The target was a bacterial HNH nuclease domain-containing protein.

Target sequence: MDRTQQIVDGLVATGNWGDRDARLGVRANFHCEYCGRDLLASVDDYKAWQKDHIIPEAAGGTDGEENMAIACSICNFRAKHKWDPRSVCGENASRDALIQAVRNYVANQRTGMLEDVIRFRKIVYAG

Starting minibinder sequence: DAFDDDGDDFWRAIQRSIAQPVLEVLRRARDEARRSGENPRIVDEIDRVLAGGNYTYDDLERLLLKLA

Structure prediction before any mutation:
């Protein structure tokens, strides 16, 4: 039994993982495919585990594994949130090109959110 | 996919790439704090972390929030 299958079987045996989720995890090396965060590095990271439709379902994205990415909840729900990477890559872009477009988008969105937090902290703690 | 080239190096490269806009914000904030004389201990910490070269997005976020 190869190492991939050993990991999948072991995770499924815990009762915490479905087979598909474990396989997607191995494919992503248990990292967020958008920001690179290790999703097994802490309890907070593990609880942030999400599956993202690379092409959003509302825009016709399939539920197939090729259209799924493992992502942390910030990247999935806050930074990317229904953004369709074909807007910069075109309709026929490869999975790798779509993911790289999402990475670029998320980088800018995360910076904006951090700048917001800084601005809010200055207001709250002015004193 | 770069899993065979030491998976840690691949994911570190992604982390560094996504951190570049935050790094630029941090450098500007540190330079301003240095010029104004504010937060000298935090400025020194930022200089040490950036010189070490082995920082994460979370490290940069934490440092920037300390200046805020």

All structures and effects on binding described here were predicted computationally, not measured.

## Round 1: I18L/L64R

The double mutant I18L/L64R was predicted to bind worse than the starting design, which remained the template. In the binder, Ile18 of helix 1 had packed against target Cys35, Val106 and Ala107, and Leu64 of helix 3 against target Leu114 and Ile118. The mutant could not be placed reliably on the target. Altered branching at position 18 or a charge beside hydrophobic residues at position 64 could have been responsible.

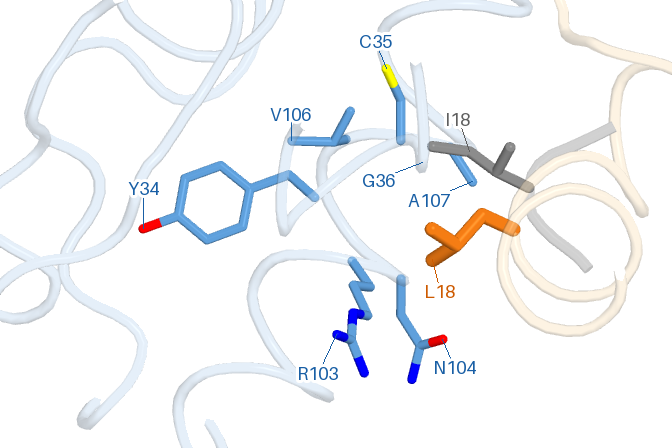
The I18L site with target Cys35, Val106 and Ala107, showing the old side chain in gray, the new one in orange and target residues in blue. Each close-up shows one of several predicted models, with close polar atoms joined by dashes; some don't hold up in repeat predictions, and the text doesn't count them.

## Round 2: W11Q

W11Q produced a predicted loss and was discarded. Trp11, in binder helix 1, had lain against the target loop residues Asn29, His31, Glu33 and Gly36, whereas glutamine left the binding mode uncertain. The broad indole ring probably covered this loop in a way that a slimmer, flexible side chain could not.

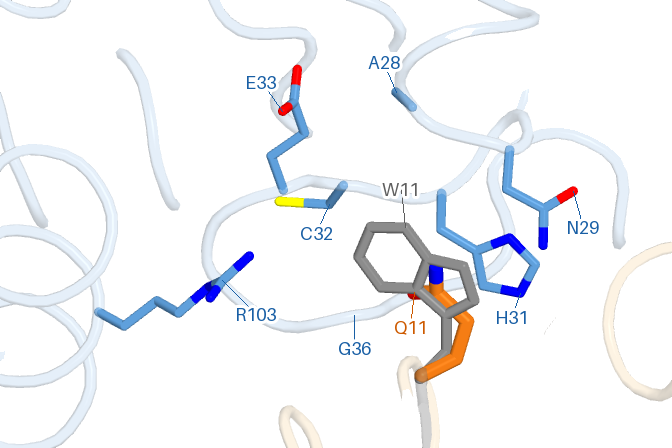
W11Q beside target Asn29, His31, Glu33 and Gly36.

## Round 3: Y57F

With Y57F the modelled interface improved, and the mutant became the template. Tyr57, in binder helix 3, had packed against target Arg110; phenylalanine kept this contact and also reached Leu114. Removing the hydroxyl may have let the ring settle more easily between the aliphatic part of the arginine and the leucine.

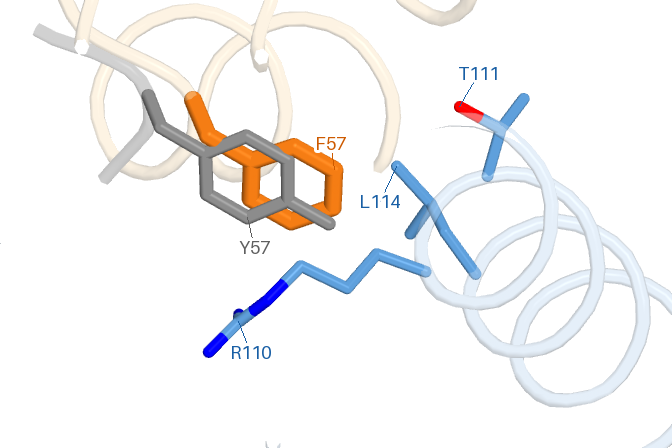
Y57F with target Arg110, Thr111 and Leu114.

## Round 4: F57I/E61P/A68E

F57I/E61P/A68E was expected to be a weaker binder and was not retained. Ile57 still touched target Arg110 but exchanged Leu114 for Cys35 and Arg37. Pro61 and Glu68 kept their predecessors' contacts with target Leu114 and Ile118, respectively. Elsewhere, binder Leu65 gained target Val117, while binder Val22 lost a backbone hydrogen bond to Thr111. Proline may have distorted helix 3, although the missing aromatic ring and the charge beside Ile118 were also plausible causes.

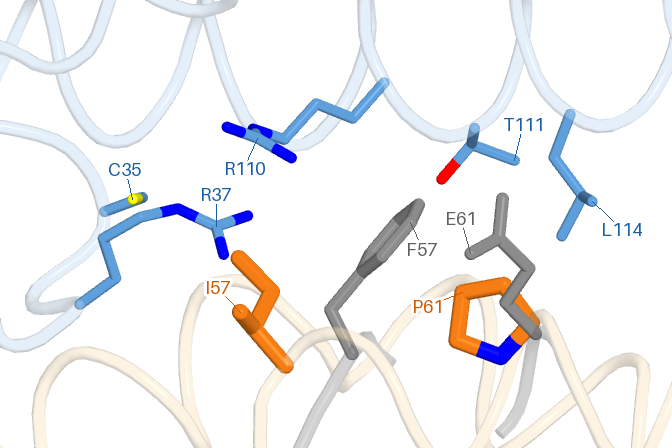
F57I and E61P with target Cys35, Arg37, Arg110 and Leu114.

## Round 5: S17Q/A68V

S17Q/A68V gave a predicted gain, and both mutations entered the template. Ser17, in binder helix 1, had only grazed target Ala107, but the longer glutamine formed hydrogen bonds with Gln100 and Asn104. Its amide, both a donor and an acceptor, was a natural partner for these target amides. At the binder's C-terminus, Val68 offered target Ile118 more hydrophobic surface than alanine had. Either mutation could have contributed.

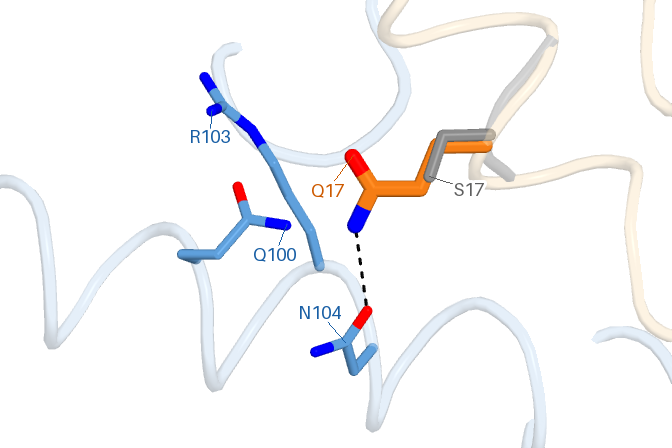
S17Q with target Gln100, Arg103 and Asn104.

## Round 6: Q15S/V25T

The modelled interface deteriorated with Q15S/V25T, leaving the template unchanged. Binder Gln15 had packed on target Gly36 and hydrogen-bonded to its backbone; the shorter serine bonded to the Cys35 backbone instead, without that packing. Further along helix 1, Thr25 scarcely met target Glu115, against which valine had rested. Binder Ile18 also lost target Tyr34, and the Val22 backbone bond to Thr111 disappeared, suggesting a looser fit along the helix.

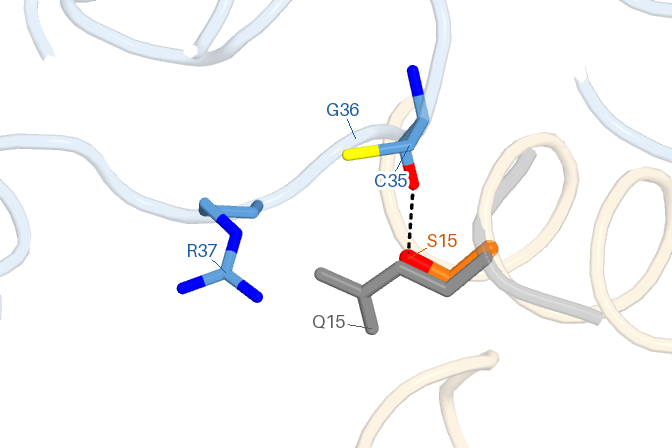
Q15S beside target Cys35, Gly36 and Arg37.

## Round 7: W11V

W11V was predicted to weaken binding and was set aside. In this template, binder Trp11 touched target Ala28, Asn29, His31 and Gly36, of which valine retained only Asn29 and His31. Binder Ile14 gained Glu33, Ile18 exchanged Tyr34 for Arg110, and Val25 lost Glu115. Together with W11Q, this suggested that position 11 needed tryptophan's size and shape, and that hydrophobicity alone was insufficient.

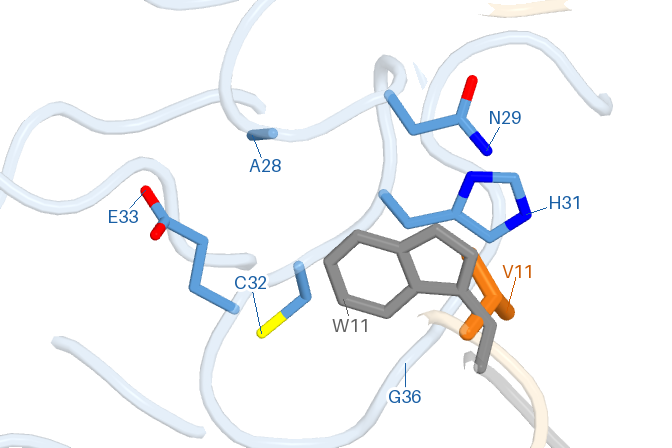
W11V with target Ala28, Asn29, His31 and Gly36.

## Round 8: I14F/Q17Y/F57Y

A large predicted loss followed I14F/Q17Y/F57Y, which was rejected. No dependable pose emerged. In the template, Ile14 had fitted against target Cys35, Gly36 and Arg103, Gln17 had bonded to Gln100 and Asn104, and Phe57 had contacted Arg110, Thr111 and Leu114. The new rings may have crowded helix 1, while F57Y reversed the favorable mutation of round 3.

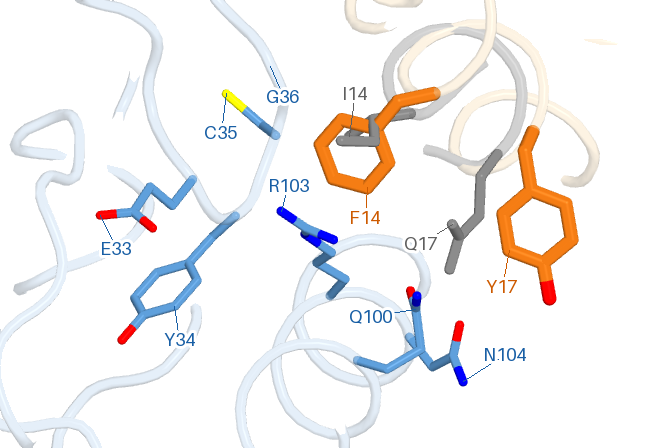
I14F and Q17Y near target Cys35, Gly36, Gln100, Arg103 and Asn104.

## Round 9: I14A/E61L

I14A/E61L was expected to be a much weaker binder, so the template stood. Here too the binder's position was unresolved. Alanine probably filled too little of the space that Ile14 had occupied beside target Cys35, Gly36 and Arg103. Leucine might have seemed suited to target Leu114, which binder Glu61 had touched, but its effect could not be separated from that of I14A.

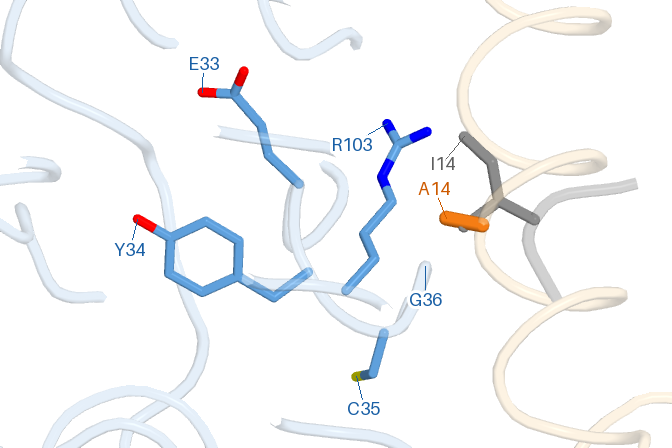
I14A with target Cys35, Gly36 and Arg103.

## Round 10: Q17D

Q17D made the modelled interface deteriorate sharply and was dropped. Aspartate kept a hydrogen bond to target Gln100, packed against Gln100 and Arg103, and formed a salt bridge with Arg103, but lost Asn104. Binder Trp11 lost Ala28 and Asn29, and Gln15 lost its bond to Gly36, while binder Phe10 and Thr56 gained His31 and Gly36, respectively. The shorter, charged side chain apparently favored a shifted pose whose costs outweighed the salt bridge.

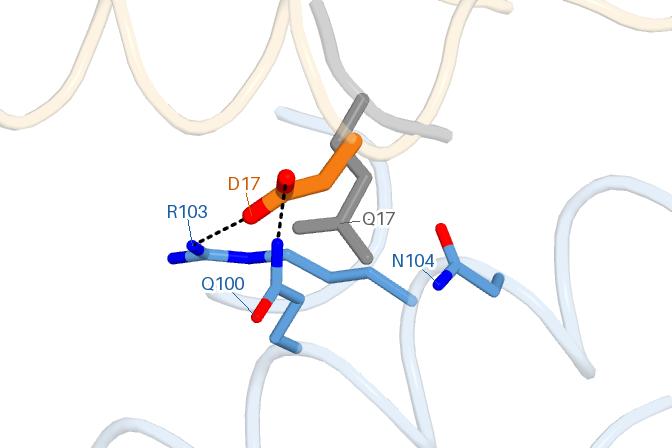
Q17D with target Gln100, Arg103 and Asn104, the old binder superimposed on the new pose.

## Round 11: I18E/L65M

Predicted binding was far worse for I18E/L65M, and neither mutation was kept. Like isoleucine in this template, Glu18 packed against target Tyr34, Cys35 and Arg103, but a backbone hydrogen bond replaced the packing on Ala107. In binder helix 3, Met65 touched target Arg121 instead of Leu114, and the Val22 backbone bond to Thr111 was lost. Partly burying a carboxylate at position 18 was probably costly, though L65M may have shared the blame.

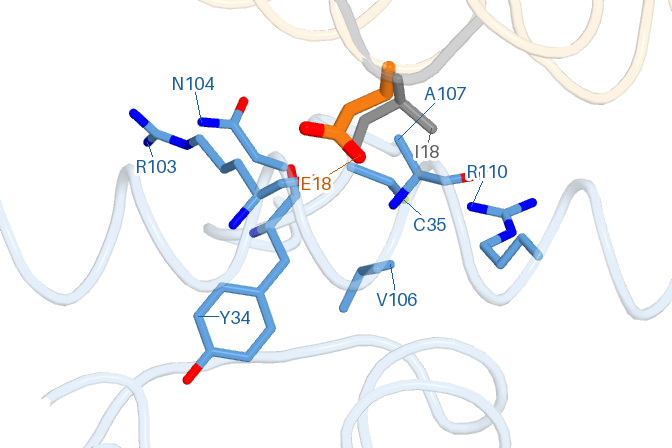
I18E among target Tyr34, Cys35, Arg103 and Ala107.

## Round 12: Q17R/R28E/L64K

Q17R/R28E/L64K brought a large predicted loss and was not carried forward. The mutant had no well-defined pose. Arginine replaced the binder amide that had bonded to target Gln100 and Asn104, adding positive charge near Arg103. Glu28 risked repelling target Glu115, which Arg28 had only brushed, and Lys64 put a charge where leucine had met target Leu114 and Ile118. Any of these could have been harmful.

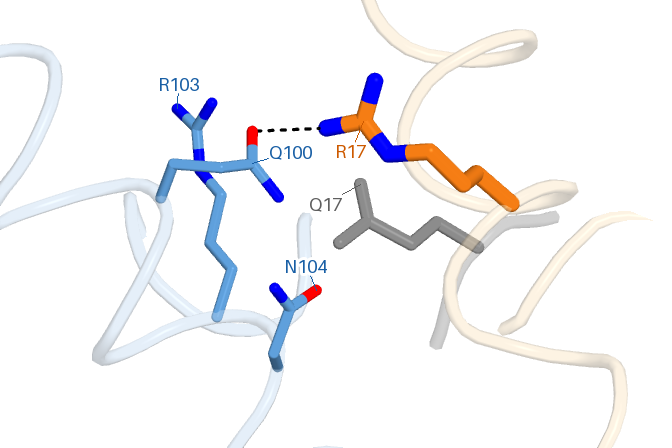
Q17R near target Gln100, Arg103 and Asn104.

## Round 13: I14V/L23A/S36A

I14V/L23A/S36A was predicted to bind better and became the template. Val14 preserved the contacts of isoleucine with target Cys35, Gly36 and Arg103, while binder Ile18 lost Tyr34. Binder positions 23 and 36 had no persistent target contact before or after mutation. The contacts therefore did not explain the gain; a closer fit of valine, or stabilization of helix 1 by Ala36, remained possible.

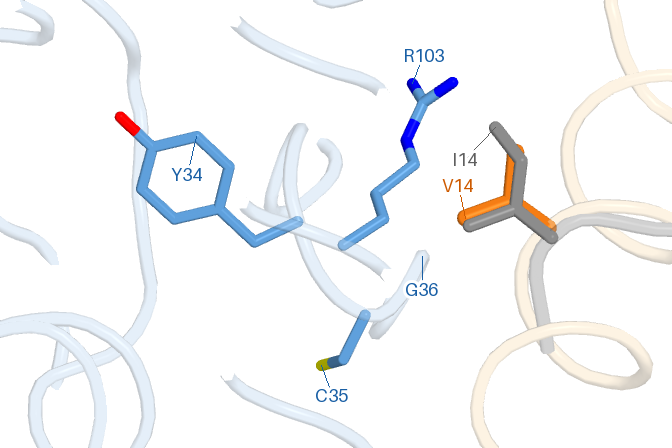
I14V with target Tyr34, Cys35, Gly36 and Arg103.

## Round 14: G7Y/P21W/D58A

The modelled interface deteriorated greatly with G7Y/P21W/D58A, which was discarded. No convincing complex was obtained. Binder Gly7 had made no stable contact, but the compact Pro21 had sat against target Ala107 and Thr111, where tryptophan may have been too bulky. D58A also removed the carboxylate of helix 3 that had formed salt bridges with target Arg37 and Arg110. The separate effects remained unknown.

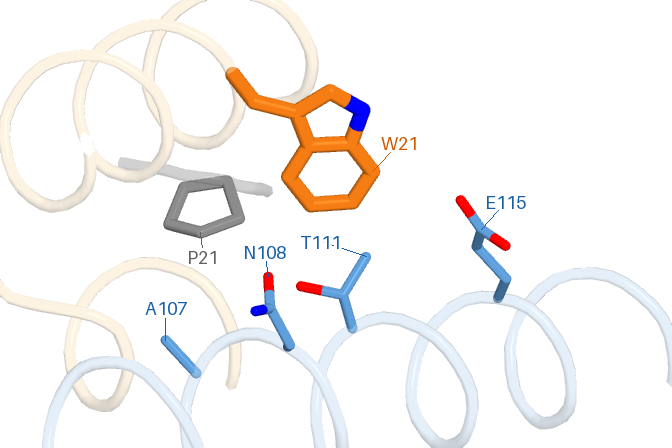
P21W beside target Ala107, Asn108 and Thr111.

## Round 15: K66E

K66E left predicted binding essentially unchanged, and the template kept its lysine. Neither residue at this position in binder helix 3 engaged the target consistently, which probably explained why the charge reversal was tolerated.

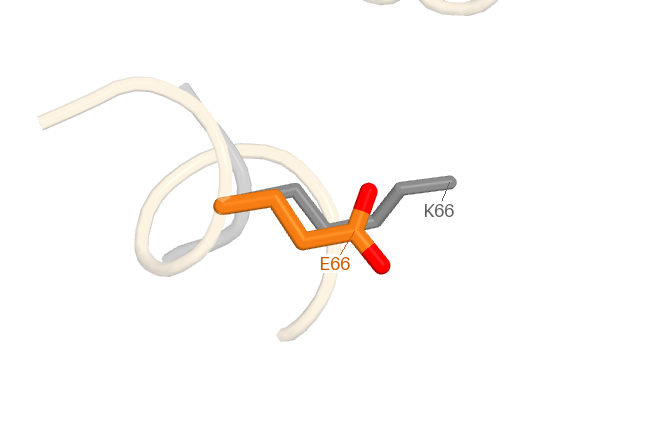
K66E, with no target residue near enough to be drawn.

## Round 16: F10V/Q15E/L64M

F10V/Q15E/L64M was expected to be a weaker binder and was rejected. Val10 lost the marginal contact of binder Phe10 with target Arg103, whereas Met64 retained Leu114 and Ile118. Glu15 still packed on target Gly36 but no longer bonded to its backbone. A carboxylate cannot donate a hydrogen bond to a carbonyl as glutamine can, which offered a likely, though not isolated, cause.

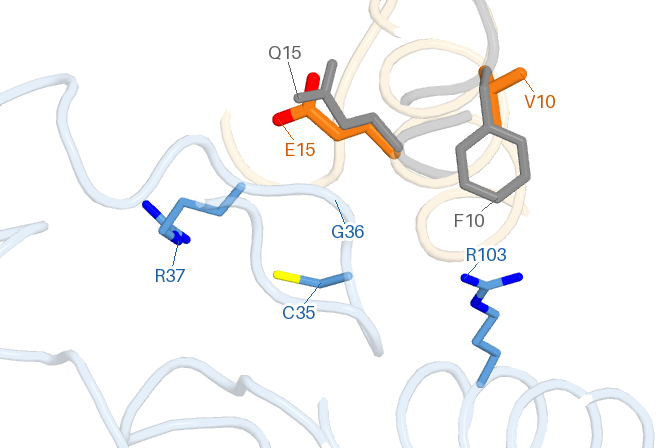
Q15E and F10V with target Cys35, Gly36, Arg37 and Arg103.

## Round 17: W11V/E38V

W11V/E38V was predicted to bind much worse, and the template was retained. Where binder Trp11 had covered target Asn29, His31, Glu33 and Gly36, valine reached only His31, and binder Val14 lost Gly36 as well. Position 38, in a binder loop, had no lasting target contact with either residue. Given round 7, removal of the indole probably accounted for much of the loss.

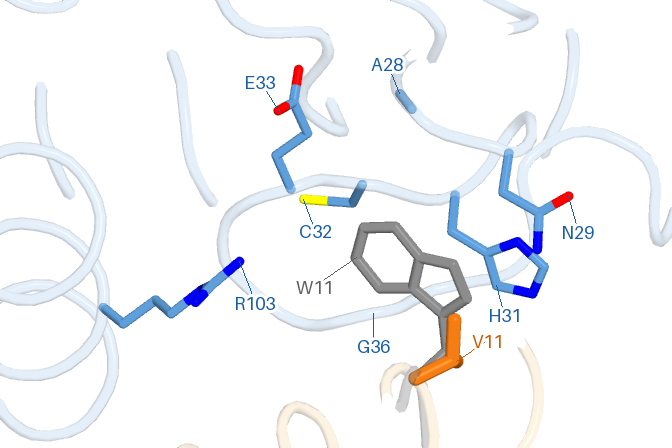
W11V beside target Asn29, His31, Glu33 and Gly36.

## Round 18: V22L/I42L/A51G

The modelled interface improved with V22L/I42L/A51G, and all three mutations were adopted. Binder Leu22 kept the backbone hydrogen bond to target Thr111 and added packing against Thr111 and Leu114, while neighboring Pro21 gained Asn108. Binder Asp58 lost its salt bridge with Arg110, and Leu65 its contact with Arg121. Positions 42 and 51, in binder helix 2, stayed clear of the interface. Leucine's longer reach was thus the most direct explanation, although it was not tested alone.

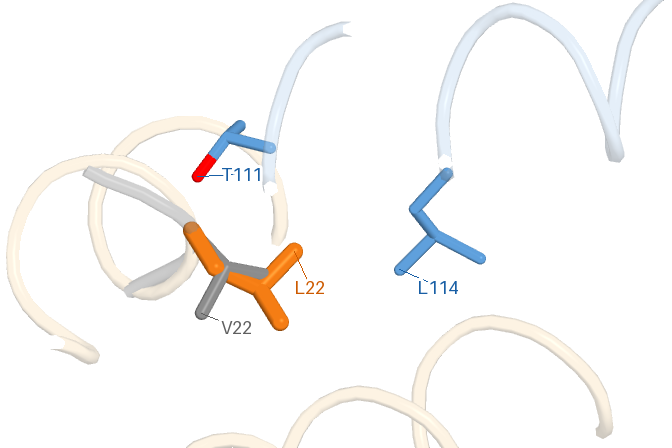
V22L with target Thr111 and Leu114.

## Round 19: A2P/W11V/I18T

A2P/W11V/I18T resulted in a large predicted loss and was not adopted. Position 2, in the binder's N-terminal loop, made no regular target contact either way. Val11 again touched only target His31, and Val14 lost Gly36. Thr18 hydrogen-bonded to the target Cys35 backbone and packed on Cys35 and Arg103, but gave up Val106 and Ala107. Binder Asp58 regained its Arg110 salt bridge, which apparently could not offset the reduced packing along helix 1.

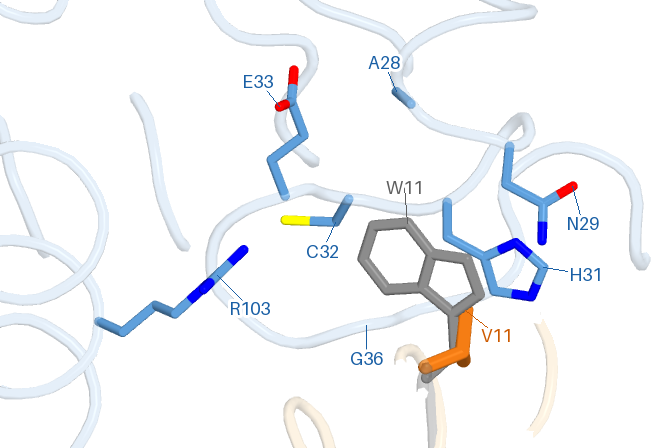
W11V with target Ala28, Asn29, His31, Glu33 and Gly36.

## The final design

The best design was the template from round 18, which was predicted to bind far better than the starting design, with a confidently modelled interface. It carried I14V/S17Q/V22L/L23A/S36A/I42L/A51G/Y57F/A68V.

Final sequence: DAFDDDGDDFWRAVQRQIAQPLAEVLRRARDEARRAGENPRLVDEIDRVLGGGNYTFDDLERLLLKLV

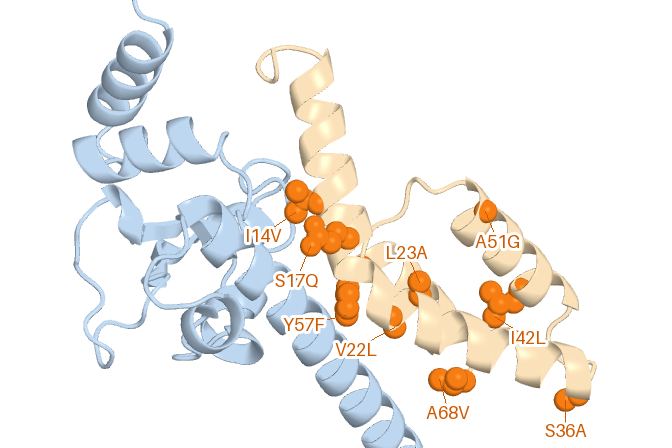
The final complex, with the target in pale blue, the binder in pale orange and side chains that differ from the start as orange spheres.

The predictions favored a binder that used helices 1 and 3 to span the target loop from Asn29 to Arg37 and the helical face from Gln100 to Ile118. On the loop, they favored tryptophan at binder position 11, a medium-sized branched residue such as valine at 14, and glutamine at 15 to bond with the Gly36 backbone. Along the target helix, they favored a neutral amide at 17 for Gln100 and Asn104, isoleucine at 18 against Val106 and Ala107, and the compact Pro21 beside Leu22 at Thr111. In helix 3 and the terminus, the preferred arrangement placed Phe57 on target Arg110, Asp58 opposite Arg37, and Glu61 with the hydrophobic Leu64, Leu65 and Val68 over Leu114 and Ile118.

The clearest changes to avoid, each tested alone, were glutamine or valine in place of Trp11 and aspartate in place of Gln17. Combined mutations argued more tentatively against charged or polar residues at 18, positive charge at 64, bulky rings at 14, 17 or 21, alanine at 14 and proline at 61. Overall, the predictions favored preserving close packing and the existing hydrogen bonds over trading them for a new salt bridge or polar contact.